The target is adenylate kinase.

Target sequence: MSNQTNSGLDLVLLGAPGSGKGTQAKQLSQQLELQHVATGDLFRENLKNNTELGQLAKTFMDKGELVPDDVTQKMVKERLSRPDISNGFILDGFPRTLPQAEALTEILKGLDRKLKGVLYINVSDEEIVQRLSGRLICRSCQTPFHLEFNPPAKEGECDSCGGELYQRDDDNPKTVHNRLDTYHKQTSPLINYYKTMGVLAEIKGEGDMDAITDEMMKVVRKL

Starting minibinder, 63 residues: QLSPQELLAKALVYRDREAFEELERRIKGMSKSERKEFARKQYMIAELFGNEEIADYLFSLQQ

The predicted pose of the binder on its target:
């Protein structure tokens, strides 16, 4: 059993839009029996429960202003201070910027913990464009499909509810490329930061989802 | 009547599909410059919540 000497399995998961990061985070956290810590869920919890941090975030959101990084960092710090993460965690959606990555390093240092790995799910821009360009969504129930990877049983028809399938206007290749360019500009400093720390592990995120999970498990077992 | 910011917050916090659909309708009623400014301000909030659909939508309005 792990104890107080940084023996927990503390992981960060990085990946571009369309990389399958969320699915892999859930699979990996289940198989490793780790807490999946997603920043979106932290915001939802704090806002729904009207916490001090939730109320502060709400004041910025109500004005249409960016929530300051220190609010997000405090939510993460509070969450990582709970006893249920003593065996480790998979952090999803944070860090997103270099200052946030530096803050995470300091947060963990104050908890006498250390990242074991930053798992970067690397999918080529071309593959992501293919994934999003073939994506279909049901107008009625929002169930997702894909022309190639998860086709509907009947063309144009949702397997779940029989509703009409459509493709969003913003899934065109040009818009997808622009989103990816923005992501890469934001992520490049993070990748370099974690490479310098010696904790970055790159996972090829193309191919079968179960094979990707197996590869991630092999990488994590080496940590 | 909820503001566009309030509709966005409901969509993000409660995953409220109806609020997002209403937000989309309200955005169609905005001028081009108003849509770009709203999207520019709000894109990072949607990213913070990890809502790819809403973030991608807002990003596309800036193009």

Every structure and binding effect here is computed, so each is a plausible estimate and none is a measurement.

The first mutant, Y14G, is predicted to diminish binding relative to the starting design. In the binder's first helix, Y14 rests against target K48. Glycine leaves no side chain for that contact and tends to loosen helices, either of which could explain the loss. The mutant cannot be placed reliably on the target, and the starting design remains the current lead.

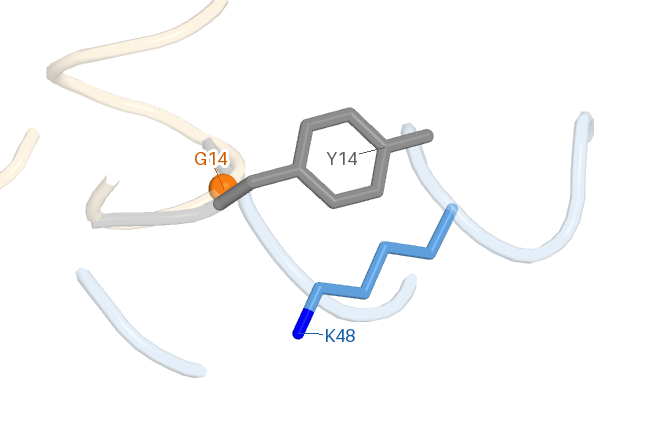
Y14G is overlaid on the earlier design's pose, with the old side chain in gray, the new residue in orange and target K48 in blue. Only one of the repeated predictions is pictured each time, with dashes for its possible hydrogen bonds; only those that persist from model to model count as bonds in the text.

E53F leaves predicted binding about the same. E53, in helix 4, lies against target R168. Phenylalanine keeps that contact, adds a backbone hydrogen bond to it and reaches target I137, while binder R17 and Q42 pick up contacts elsewhere. The extra contacts bring no clear benefit, and the change is dropped.

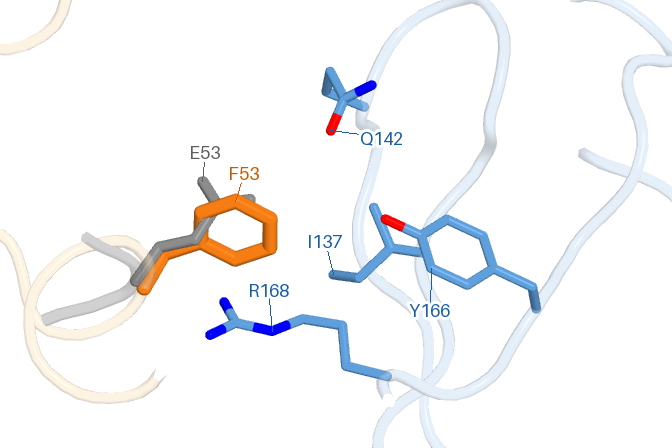
E53F is shown with target I137, Q142, Y166 and R168.

With F49E, binding is predicted to diminish. F49, in helix 3, sits among target F43, R44, L47 and M61 and makes a backbone hydrogen bond to that arginine. No dependable pose emerges for the mutant, but burying a carboxylate in this mostly nonpolar patch is likely to be costly. F49 stays.

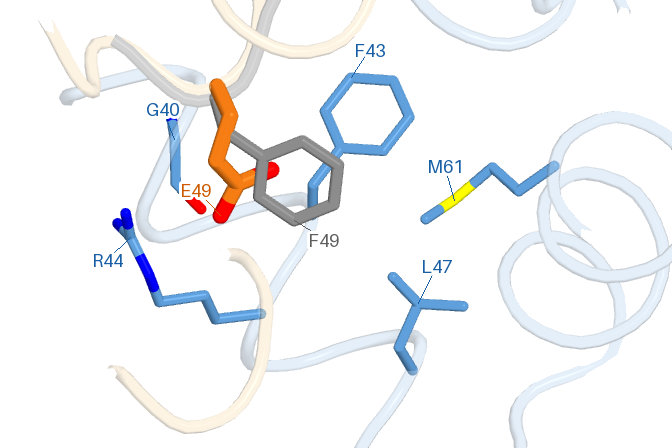
F49E is overlaid on the earlier design's pose beside target G40, F43, R44, L47 and M61.

K41Q makes no appreciable difference to predicted binding. K41, in helix 3, only grazes target G64, so there may be little to lose. The mutant's placement is uncertain, which makes that reading tentative, and the current lead keeps its lysine.

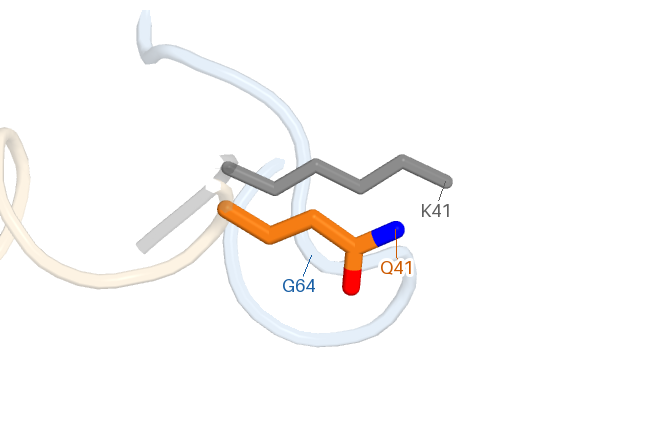
K41Q is shown near target G64.

The double mutant L48F and Y57H is predicted to diminish binding. L48, in helix 3, fits against target F43 and V67, whereas Y57, in helix 4, only brushes target R168 and D170. A rigid ring may be too bulky for the leucine's site, but the mutant has no trustworthy pose and neither change is tested alone. Both are set aside.

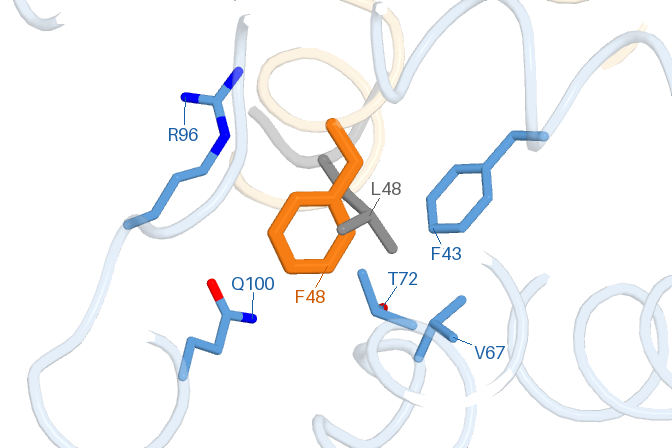
L48F is shown with target F43, V67, T72, R96 and Q100.

D56H is predicted to boost binding greatly. D56, in helix 4, forms a salt bridge with target R179. Histidine gives up that pairing but hydrogen-bonds to the backbone of target D170 and nestles against target D170, T175, V176 and R179. A largely neutral hydrogen-bond donor probably suits the acidic D170 better than another carboxylate does. Elsewhere, binder F20 meets target R168 and binder L48 gains backbone hydrogen bonds with target T39 and G40, while binder E47 loses its links to target R96. This mutant becomes the current lead.

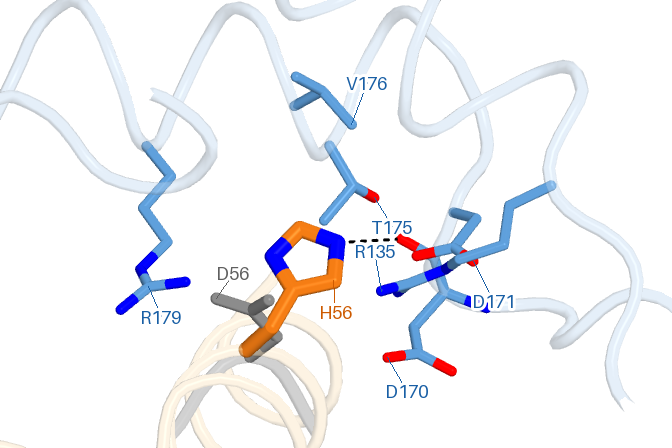
D56H is shown with target D170, T175, V176 and R179.

Together, I45T and N51D are predicted to boost binding. At position 45 in helix 3, the smaller threonine retains isoleucine's contact with target M61. Loop residue N51 has no consistent partner, and the aspartate just reaches target R44, whose positive charge may favor it. Binder L48 also gains contact with target L66. These small shifts do not show which change matters, and both are carried forward.

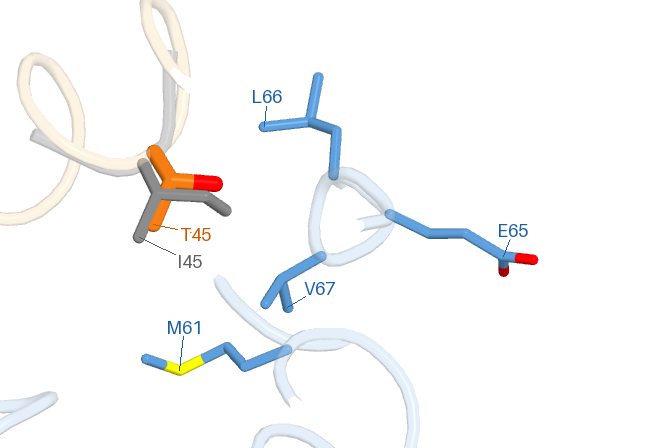
I45T is shown with target M61, E65, L66 and V67.

Predicted binding holds steady with H56Q. Like the histidine in the current lead, glutamine hydrogen-bonds to target R179 and the backbone of target D170, although it no longer lies against target T175 and V176. This suggests that the polar contacts and the absence of negative charge matter more than the ring. H56 is retained.

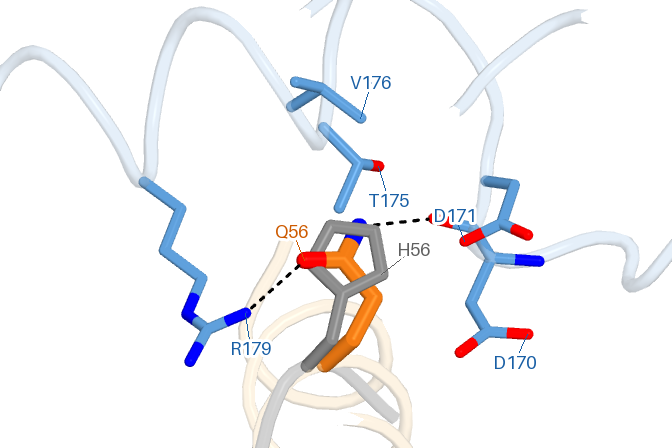
H56Q is shown with target D170, D171, T175, V176 and R179.

Combining E52V and F59L, both in helix 4, is predicted to diminish binding sharply. E52 touches target P17 and forms a salt bridge with target R179, whereas valine offers only a backbone hydrogen bond to that arginine. Leucine at 59 still meets target N178 and R179, as phenylalanine does. Binder H56 also loses its packing against target R179, and binder Q63 its hydrogen bond to target N178. The missing salt bridge is a plausible cause, but the smaller side chain at 59 may contribute. Neither change is kept.

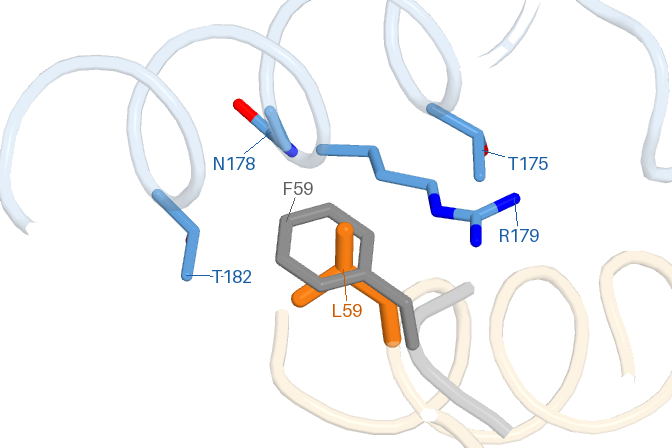
F59L is shown with target T175, N178, R179 and T182.

F49Y is predicted to diminish binding. Tyrosine keeps the contacts with target F43, R44, L47 and M61, and binder A9 and L12 now reach that methionine too, so the contacts do not explain the loss. One possibility is that the hydroxyl sheds water without finding a partner in this nonpolar patch. The current lead keeps F49.

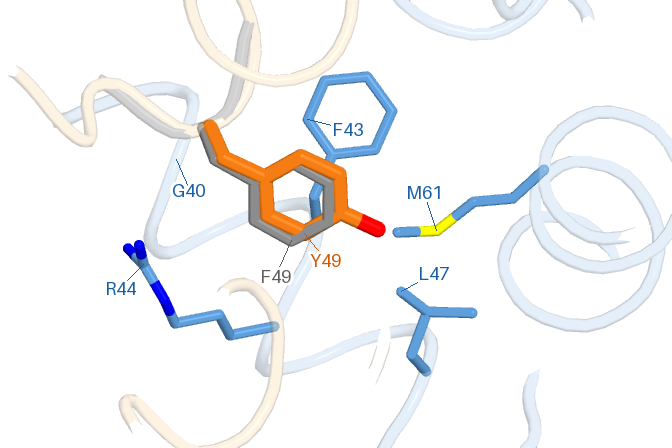
F49Y is shown among target G40, F43, R44, L47 and M61.

Pairing E47V with H56Q has little net effect on predicted binding. E47, in helix 3, forms a salt bridge with target R179 in the current lead, and valine instead leans on target R96. Q56 makes the same hydrogen bonds as before. Since H56Q alone is also neutral, the salt bridge from position 47 appears replaceable. The pair is not adopted.

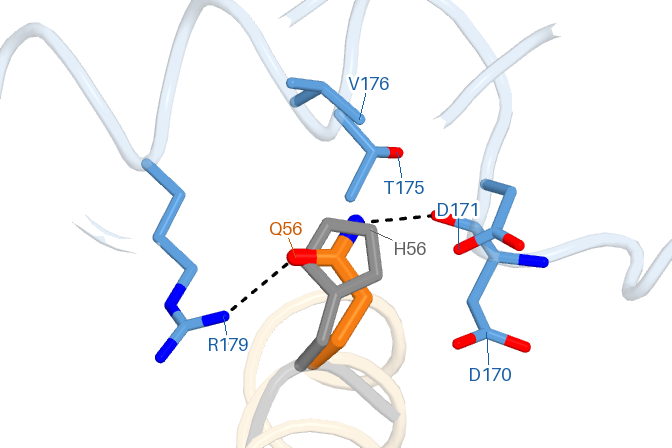
H56Q in the double mutant is shown with target D170, T175, V176 and R179.

For Q5L, the prediction is a boost in binding. Q5, in helix 1, skims the target stretch from M61 to G64. Leucine settles against target G64, and binder Q42 gains a hydrogen bond to the backbone of the same residue. Glycine leaves the target backbone exposed, which may let a nonpolar side chain lie close, and leucine may also steady the binder's helix. Q5L joins the current lead.

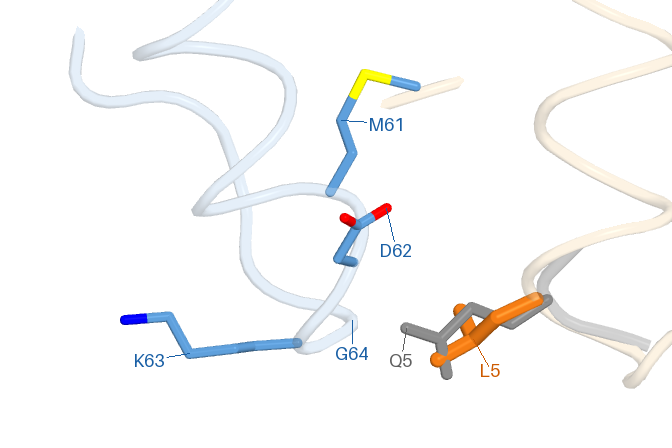
Q5L is shown with target M61, D62, K63 and G64.

H56D, a return to the starting residue, is predicted to diminish binding. Aspartate forms salt bridges with target R168 and R179, but it loses the hydrogen bond to the backbone of target D170 and brings its charge close to that residue's carboxylate. Binder E52 also loses its salt bridge to target R179. Repulsion and competition for the arginine probably outweigh the new pairings, consistent with both histidine and glutamine being preferred here. H56 stays.

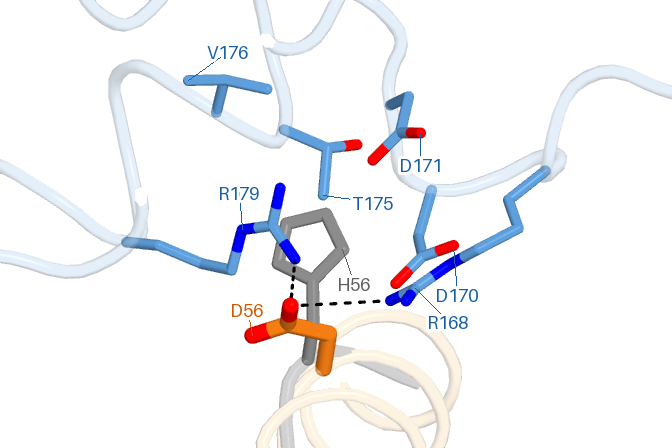
H56D is shown with target R168, D170, D171 and R179.

The mutant carrying R15Q and F59Y is predicted to bind about as well as the current lead. Loop residue R15 pairs with target D41 but sits near the positive charge of target R44. Glutamine removes both the attraction and the repulsion while still touching that arginine. Tyrosine at 59 keeps the ring's contacts and adds hydrogen bonds to target T182 and the backbone of target N178. The effects may cancel or may each be small, and neither change is taken up.

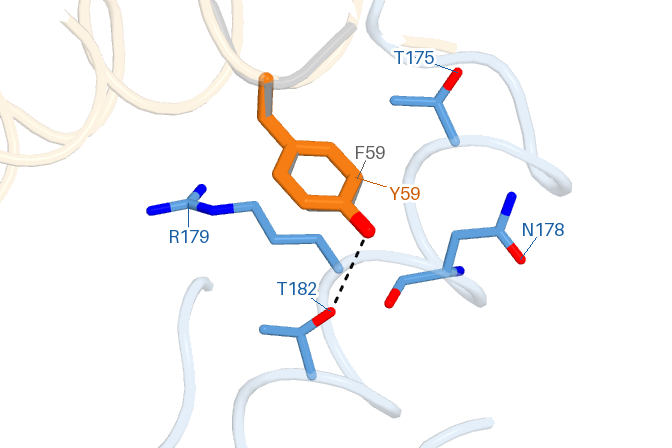
F59Y is shown with target T175, N178, R179 and T182.

F49I is expected to diminish binding. Isoleucine still reaches target F43 and M61, but loses target L47 and R44, including the backbone hydrogen bond. Nonpolar character alone seems insufficient, as the shorter, branched side chain does not span the patch. Phenylalanine is retained.

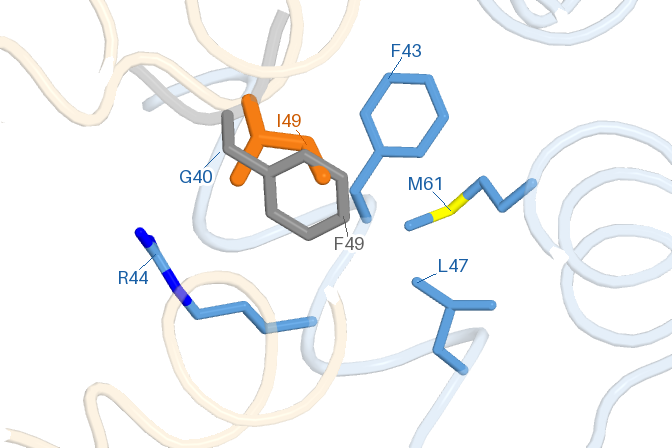
F49I is shown among target G40, F43, R44, L47 and M61.

With E21Y, predicted binding is essentially unchanged. E21, in helix 2, makes no lasting contact with the target, while tyrosine hydrogen-bonds to target Q142. Such a bond may do little more than replace one to water, and the change is left out.

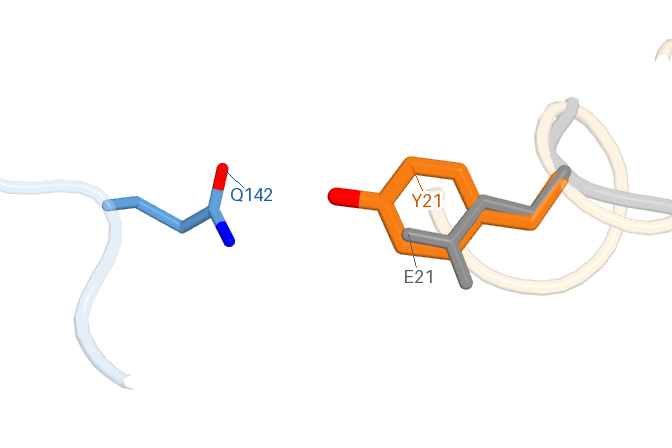
E21Y is shown with target Q142.

The best design overall carries Q5L, I45T, N51D and D56H. It is predicted to bind far better than the starting design, and its interface is modelled with confidence.

Final sequence: QLSPLELLAKALVYRDREAFEELERRIKGMSKSERKEFARKQYMTAELFGDEEIAHYLFSLQQ

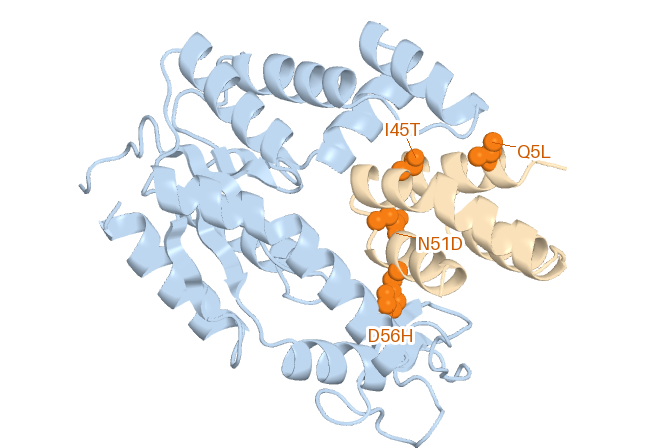
The final complex shows the target in pale blue and the binder in pale orange, with the side chains of Q5L, I45T, N51D and D56H as orange spheres.

The predictions favor a binder that covers the target's nonpolar surface around F43, L47, M61 and L66 with helix 3. Binder position 49 does best as phenylalanine, ahead of glutamate, tyrosine and isoleucine. Leucine is the safer choice at 48, though that evidence comes from a double mutant, and binder T45 and D51 are likewise supported only as a pair. In helix 1, the predictions prefer leucine at 5 against target G64, and tyrosine over glycine at 14 against target K48.

Along helix 4, they favor histidine or glutamine at 56 to hydrogen-bond with the backbone of target D170, with binder E52 and F59 kept together around target R179. Added contacts from positions 21 and 53 bring no clear predicted gain. The main things to avoid are a negative charge at 56, added polarity or loss of the ring at 49, glycine at 14, and trading both E52 and F59 for smaller aliphatic residues.